Redesigning a minibinder for a Nocardia TetR protein

The target is the tetracycline repressor TetR C-terminal domain-containing protein from Nocardia terpenica.

Target sequence: MVGQGGAGNGAEAYWRVALRAWAVAVFEQMCAHPWALEVAVGVRPLGPCEVGWFEAGLEPLGDSGLSGAERLDALALLSGHARSLAQQARSAGGEELEDGMTRQLGETLAAHADRYPATIAAFAESDAPGDRNNALHFGIDRILDGLGVLISRHRGDSVPQKPDA

Starting binder sequence: SSSSERREKASLQLRAIRELAAAFLPGEGGEERRELERIGEEFLRRFEEADEEEALEVFREFARKVRRVFQ

Predicted structure:
Amino acid sequence: MVGQGGAGNGAEAYWRVALRAWAVAVFEQMCAHPWALEVAVGVRPLGPCEVGWFEAGLEPLGDSGLSGAERLDALALLSGHARSLAQQARSAGGEELEDGMTRQLGETLAAHADRYPATIAAFAESDAPGDRNNALHFGIDRILDGLGVLISRHRGDSVPQKPDA
Amino acid sequence: SSSSERREKASLQLRAIRELAAAFLPGEGGEERRELERIGEEFLRRFEEADEEEALEVFREFARKVRRVFQ
Repeated sequence: MVGQGGAGNGAEAYWRVALRAWAVAVFEQMCAHPWALEVAVGVRPLGPCEVGWFEAGLEPLGDSGLSGAERLDALALLSGHARSLAQQARSAGGEELEDGMTRQLGETLAAHADRYPATIAAFAESDAPGDRNNALHFGIDRILDGLGVLISRHRGDSVPQKPDA
Repeated sequence: SSSSERREKASLQLRAIRELAAAFLPGEGGEERRELERIGEEFLRRFEEADEEEALEVFREFARKVRRVFQ
């Protein structure tokens, strides 16, 4: 959205494709292996498999210009979003939970319709109960958009130090 | 797991592939987009079949193939 549509960036494009797939893959692993959620919340220690996944997610950012802390925080954002949605799916079967929450909210809104105009508007404009897939990809893309801005700023910030005049 | 759960998982993975391909600019990504779609479809198929130990290596191979497309 920066208005540089003509300047393709192969390194940025790779990191974005790889991290999107990484976040989806990590989400699927947390859904398939409930113990992975226990590691993420500190109940169990990290094993070689979990460290391998960290390595696989850090590699696409190796040439980004981000600091080590920023790269780790980027993975924390993606994995945290994935973990939140995987926890919801595990606790209630996902779709059934969202349907129940939507029904309960509808009852509250009907009882207090004039108090919650923003909530009513948002749900009235929704076509269907929230899909974990929609929320997953929405969050991933927003995080990746923000990372793209940060990477661009790091490249811009490094220019003032070099004399070109 | 039920066949319904497998369909939902496959549907989620297929959407991820289509979103990967959407990262290209329309005019320049025709061949690269097709190659990414092939790489992504192979990844999702293998990832679905992979056990826990295999899943990481399947992802690593996917990432290497994607990196080559952007080189």

All structures and binding changes here are computed predictions, and none has been measured.

Suppose only variants that improve binding make the cut. Does Ala16Leu + Leu56Tyr qualify? Prediction: it doesn't; binding drops sharply. In the starting baseline, the binder's Ala16 in helix 1 grazes target Val24 and His137, while its Leu56 in helix 3 rests against target Gly52 and Trp53. Both replacements add bulk and may crowd the interface, but the model cannot place this variant reliably, and neither can be blamed alone.

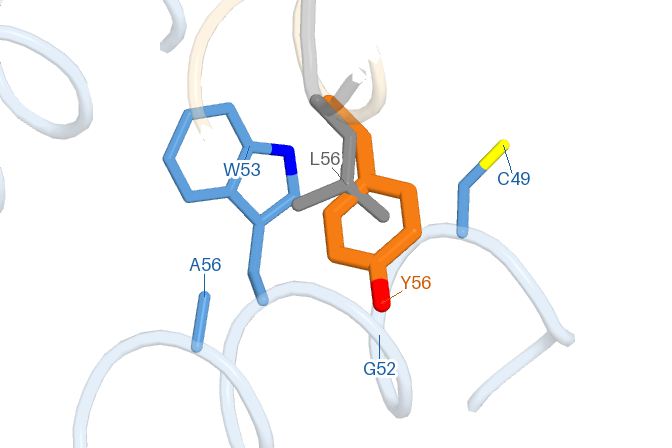
Leu56Tyr near target Gly52 and Trp53, with the old side chain in gray, the new one in orange and target residues in blue. In every panel, a dashed line is a polar contact in that particular model; some don't hold up in repeat predictions, and the text doesn't count them.

What would you expect from Phe47Val? Prediction: much weaker binding. The binder's Phe47, in helix 2, lies against target Ala25, Glu28, Gln29 and Trp53. With valine, no dependable binding arrangement emerges. A short, branched side chain probably cannot cover the surface that the flat ring spans.

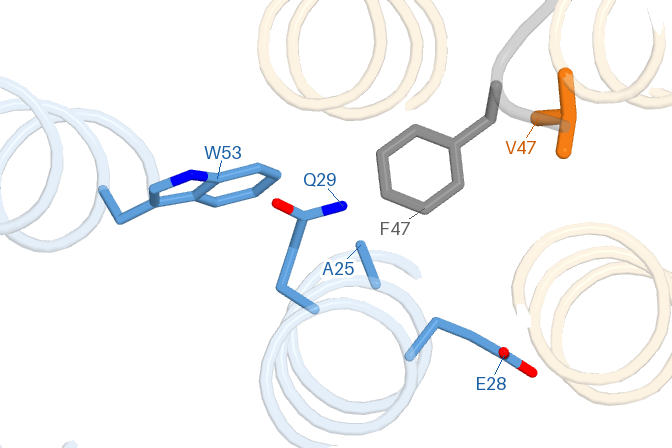
Phe47Val overlaid on the baseline pose, beside target Ala25, Glu28, Gln29 and Trp53.

Can Phe47Ile out-bind the baseline? Prediction: no, it falls far short. Isoleucine is a carbon larger than valine, yet the binder's placement is again uncertain. Being hydrophobic is apparently not enough here, which suggests that the ring's shape and reach matter.

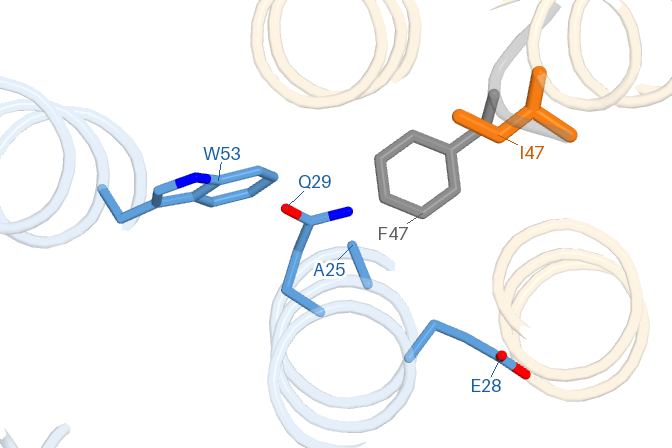
Phe47Ile overlaid on the baseline pose, beside target Ala25, Glu28, Gln29 and Trp53.

Does Ala23Glu earn a place? Prediction: it does; binding goes up. The binder's Ala23, in helix 1, only brushes target Val17 and Arg20, and the glutamate makes no lasting contact. Instead, the binder resettles. Its Gln13, Ala16 and Phe24 gain contacts with target Val24, Arg20 and Glu12, respectively, while its Arg15 and Glu19 let go of target His137, and Arg15 loses a hydrogen bond to target Asn134. The benefit seems indirect, and this variant becomes the baseline.

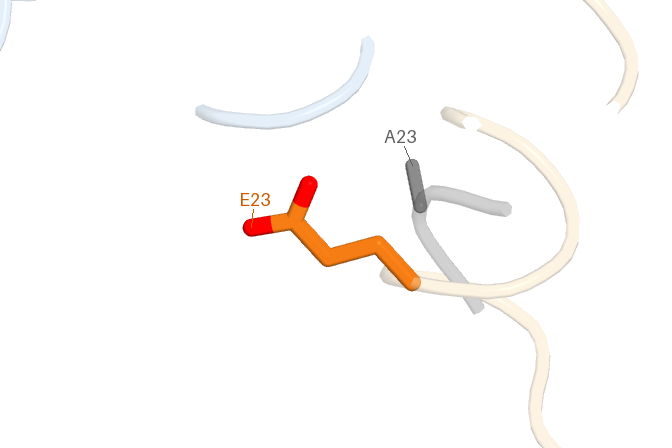
Ala23Glu with the old binder overlaid on the new pose, and no target residue near enough to draw.

What should happen with Glu19Tyr + Phe59Tyr? Prediction: weaker binding. In helix 1, the binder's Glu19 has no stable partner, whereas Tyr19 reaches target Arg20. In helix 3, Tyr59 keeps the phenylalanine's contacts with target Ala21, Trp22, Trp53 and Ala56 and adds a hydrogen bond to the backbone of target Ala18. However, the binder moves, and its Gln13, Ala16 and Phe24 lose contacts. Those losses may outweigh the additions.

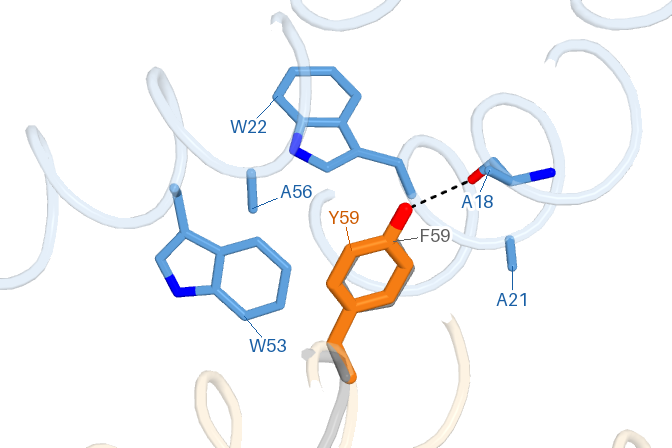
Phe59Tyr among target Ala18, Ala21, Trp22, Trp53 and Ala56.

Can Lys9Arg + Glu19Tyr beat the baseline? Prediction: no, it falls short. The binder's Lys9, in helix 1, skims target Phe27 and Glu28, but neither new side chain finds a consistent partner. The binder sits differently, separating its Ala16 from target Arg20 and its Phe24 from target Glu12 and Ala13. Helix 1 appears to give up grip for nothing in return.

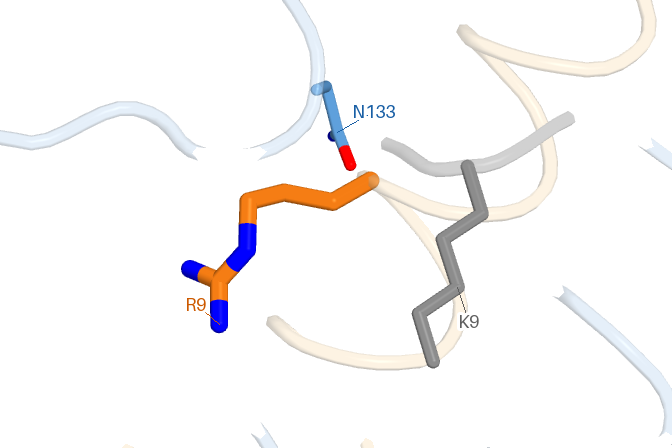
Lys9Arg near target Asn133, with the old binder overlaid on the new pose.

If only improvements count, does Lys9Arg + Glu52Pro qualify? Prediction: it qualifies; binding rises. This time the binder's Arg9 lies against target Phe27, forms a salt bridge with target Glu28 and hydrogen-bonds to target Asn133. Arginine's broad, charged tip suits such a mix of partners.

In the loop before helix 3, Pro52 keeps the glutamate's contacts with target His33 and Trp35. It gives up a hydrogen bond to Trp35, but removes a negative charge near target Glu50 and may stiffen the loop. Either replacement could be responsible, and both join Ala23Glu in the baseline.

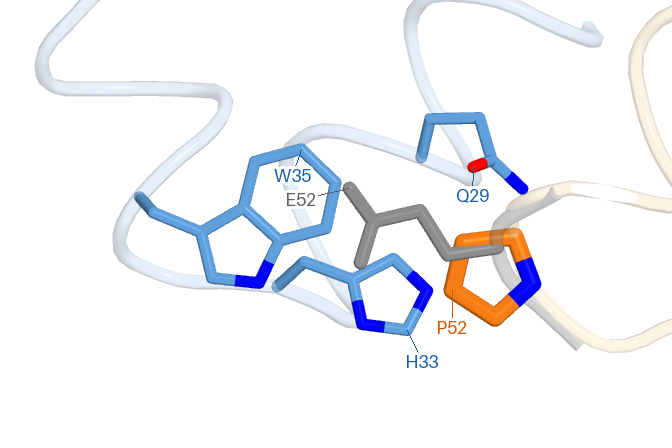
Glu52Pro beside target Gln29, His33 and Trp35.

What would you expect from Glu19Tyr + Leu25Val? Prediction: far weaker binding. The binder's loop position 25 stays free of the target with either side chain. Tyr19, unlike the glutamate, hydrogen-bonds to target Arg20 and Asp141 and touches target His137, while binder Glu23 gains a salt bridge to target Arg16. But the binder's realignment costs its Arg9 the contact with target Phe27, its Leu12 the contact with His137, and its Gln13 a hydrogen bond to Arg20. This looks like a poor trade.

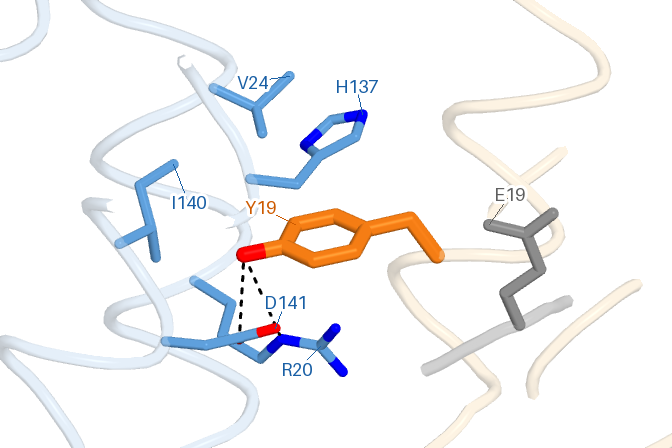
Glu19Tyr near target Arg20, His137 and Asp141, with the old binder overlaid on the new pose.

Can Ser4Arg + Glu19Tyr outdo the baseline? Prediction: no, it trails by a wide margin. Position 4, early in the binder's helix 1, engages the target neither before nor after. Tyr19 again settles against target Arg20 and His137, and the binder is displaced. Its Arg9 loses target Phe27 and the Glu28 salt bridge, and its Leu12 loses His137. The recurring tyrosine is the likelier cause.

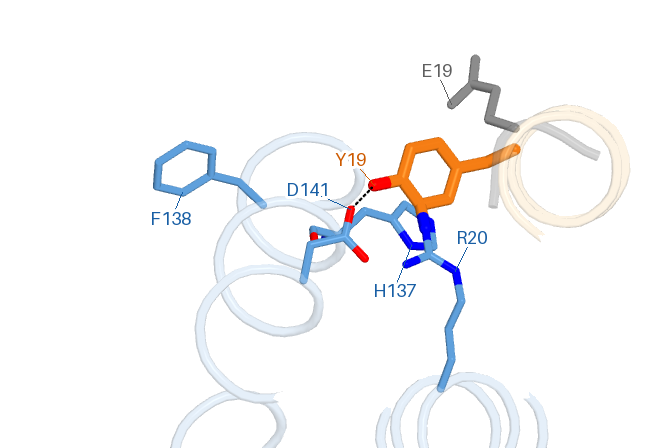
Glu19Tyr near target Arg20 and His137, with the old binder overlaid on the new pose.

Does Phe47Leu make the cut? Prediction: it doesn't; binding goes down. Leucine keeps the ring's contacts with target Ala25 and Glu28 and adds Val24, but misses Gln29 and Trp53. As the binder adjusts, its Phe43, Ala55 and Phe59 gain contacts while its Leu12, Gln13 and Leu20 lose some. Together with valine and isoleucine, this suggests that aliphatic side chains cannot match the ring's coverage.

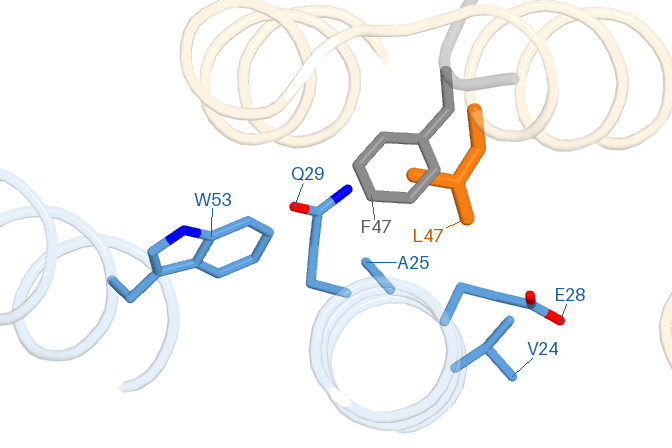
Phe47Leu beside target Val24, Ala25, Glu28, Gln29 and Trp53.

What is the likely effect of Ser2Asp + Leu56Gln? Prediction: much weaker binding. Position 2, at the binder's flexible tip, holds no target contact in either form. Gln56 remains against target Gly52 and Trp53, as leucine does, and adds a hydrogen bond to the backbone of target Cys49. The contacts alone don't explain the drop. Burying a polar amide on a nonpolar patch may be costly, though the aspartate cannot be excluded.

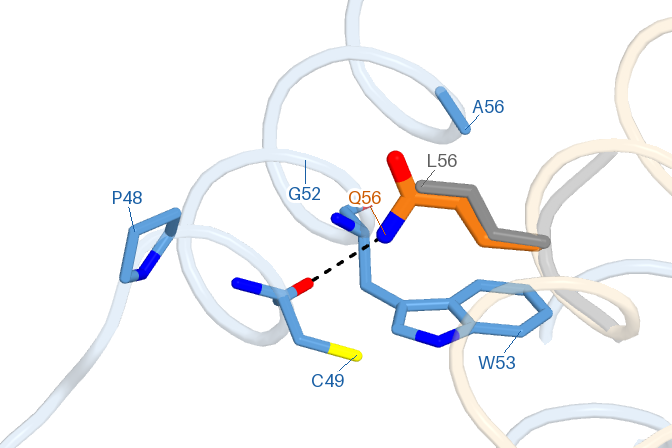
Leu56Gln near target Cys49, Gly52 and Trp53.

Can Leu12Trp + Glu19Tyr out-bind the baseline? Prediction: no, it lands far behind. In helix 1, the binder's Leu12 leans on target His137, whereas the bulkier tryptophan only grazes target Val24, Glu28 and Asn133. Tyr19 now meets target Arg20, His137 and Asp141. In the altered arrangement, binder Glu23 gains salt bridges, but Arg9 loses target Phe27 and Glu28, and Gln13 loses its hydrogen bond to Arg20. The tryptophan's own share of the decline is unclear.

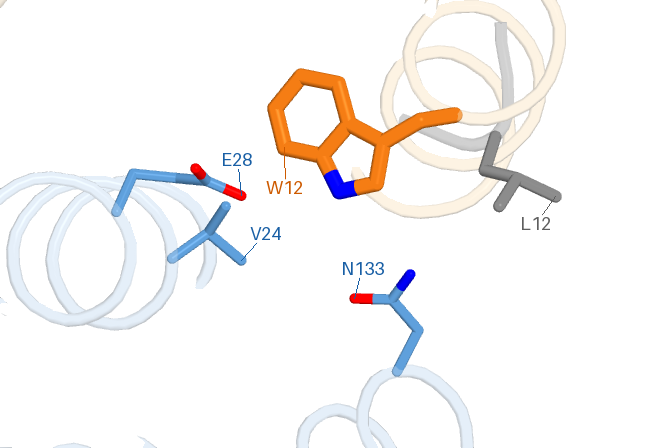
Leu12Trp near target Val24, Glu28 and Asn133, with the old binder overlaid on the new pose.

Does Glu19Tyr qualify on its own? Prediction: it doesn't; binding falls steeply. Tyrosine replaces an unengaged glutamate and rests against target Arg20 and His137, while binder Glu23 pairs with target Arg16 and Arg20. Once more, binder Arg9, Leu12 and Gln13 lose their respective holds on target Phe27, His137 and Arg20. This round shows that the tyrosine suffices for a large predicted loss, probably by drawing helix 1 out of a better position.

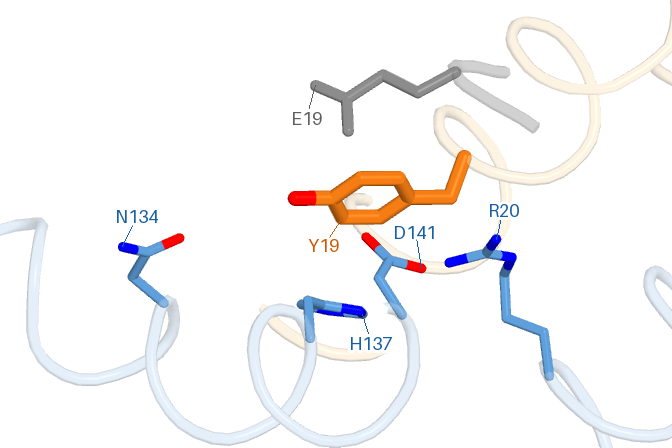
Glu19Tyr near target Arg20, Asn134, His137 and Asp141, with the old binder overlaid on the new pose.

What would you expect from Phe59Tyr alone? Prediction: roughly unchanged binding. The ring keeps its place among target Ala21, Trp22, Trp53 and Ala56, and the hydroxyl bonds to the backbone of target Ala18. That bond may simply repay the cost of burying a polar group. The tie points to Glu19Tyr as the trouble in their earlier pairing, although the baseline has since changed. Phe59 stays.

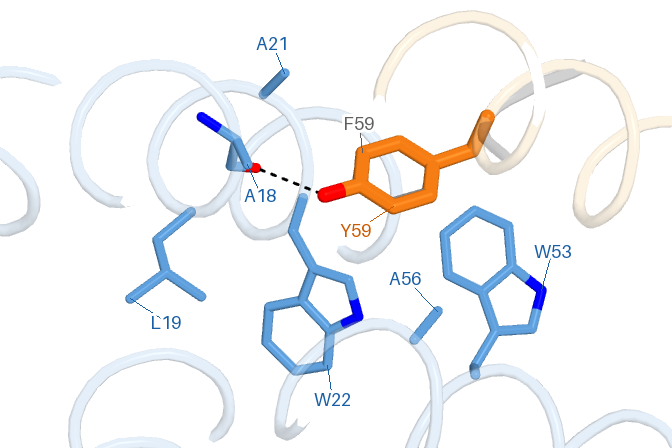
Phe59Tyr surrounded by target Ala18, Ala21, Trp22, Trp53 and Ala56.

Can Phe70Leu beat the baseline? Prediction: no, it falls short. Near the end of helix 3, the binder's Phe70 covers target Gly10, Ala13 and Tyr14. Leucine retains Ala13 and Tyr14 but loses Gly10, and binder Arg9, Gln13 and Ala16 also shed contacts. A broad ring probably fits better over small residues such as glycine and alanine.

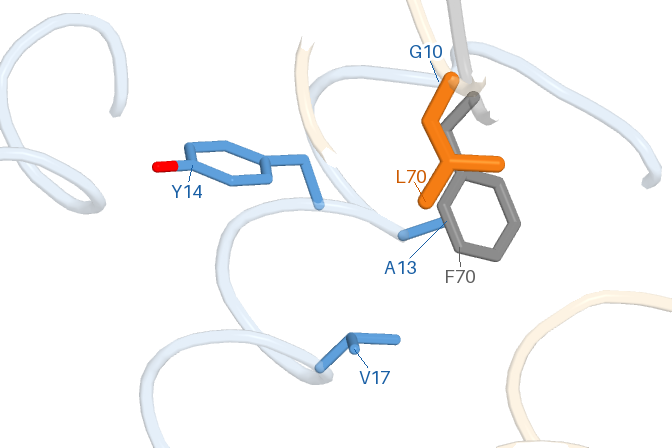
Phe70Leu beside target Gly10, Ala13, Tyr14 and Val17.

Does Ala55Phe + Arg67Met earn a place? Prediction: it doesn't; binding drops sharply. Both sit in the binder's helix 3. Ala55 lightly touches target Gln29 and Trp53, while Arg67 lies along target Tyr14 and forms a salt bridge with target Glu59. The variant yields no trustworthy complex. Phenylalanine may be too large, and methionine cannot make that salt bridge, but this round cannot separate the effects.

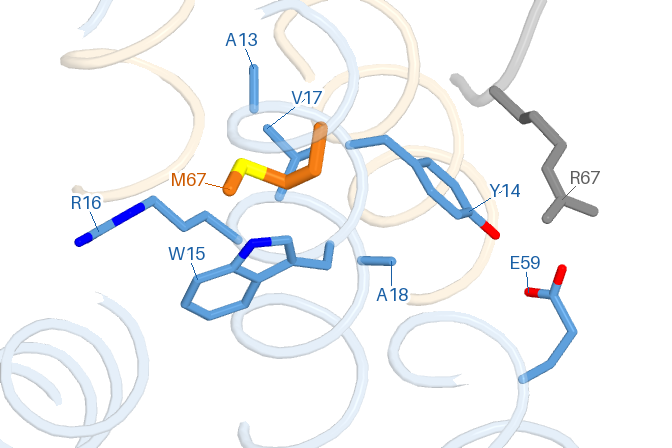
Arg67Met overlaid on the baseline pose, near target Tyr14 and Glu59.

What should happen with Glu8Ser + Phe24Ile? Prediction: weaker binding. Both are in the binder's helix 1. Serine removes a negative charge near target Asp131, but also Glu8's hydrogen bond to target Asn133. Phe24 spans target Asn9, Glu12 and Ala13, whereas isoleucine keeps only Ala13 and picks up Arg16. Binder Arg9, Gln13 and Phe47 lose contacts too. Either replacement could be responsible.

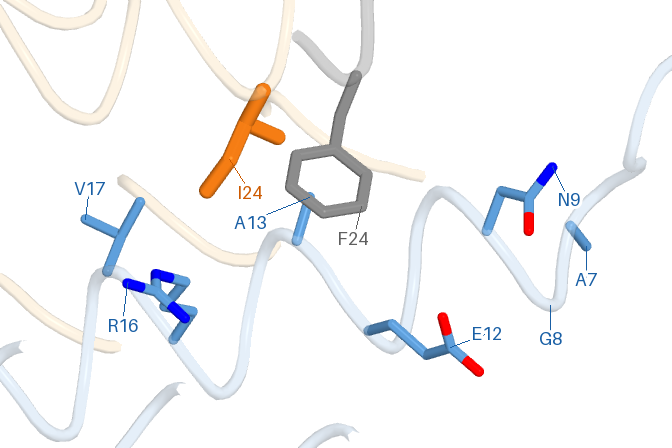
Phe24Ile near target Asn9, Glu12, Ala13 and Arg16.

The best design overall carries Lys9Arg + Ala23Glu + Glu52Pro and is predicted to bind far better than the start, with a confidently modelled interface.

Final binder sequence: SSSSERRERASLQLRAIRELAAEFLPGEGGEERRELERIGEEFLRRFEEADPEEALEVFREFARKVRRVFQ

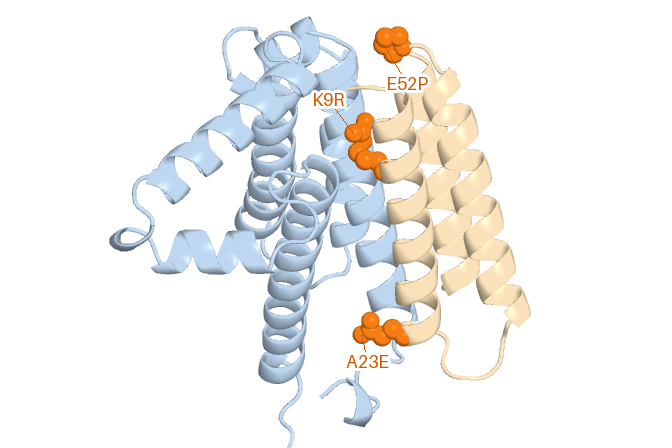
The final complex, with the target in pale blue, the binder in pale orange and side chains that differ from the start as orange spheres.

For this target, the predictions favor a hydrophobic face built around aromatic rings. The binder's Phe47, Leu56 and Phe59 gather around target Trp53, with Phe62 against target Ala21, and Val66 and Phe70 against target Tyr14. Phenylalanine beats every alternative tried at 47 and 70, while 59 accepts tyrosine too. Small Ala16 and Ala55, nonpolar Leu56 and aromatic Phe24 are prudent to keep, though they were changed only in pairs.

Around that face, the favored design sets binder Arg9 against target Phe27, Glu28 and Asn133, Arg67 against target Tyr14 and Glu59, and Pro52 beside target His33 and Trp35. Glutamate at 23 appears to help indirectly. The predictions argue against aliphatic residues at 47 or 70 and tyrosine at 19, and against new contacts that come at the expense of the binder's Arg9, Leu12 and Gln13.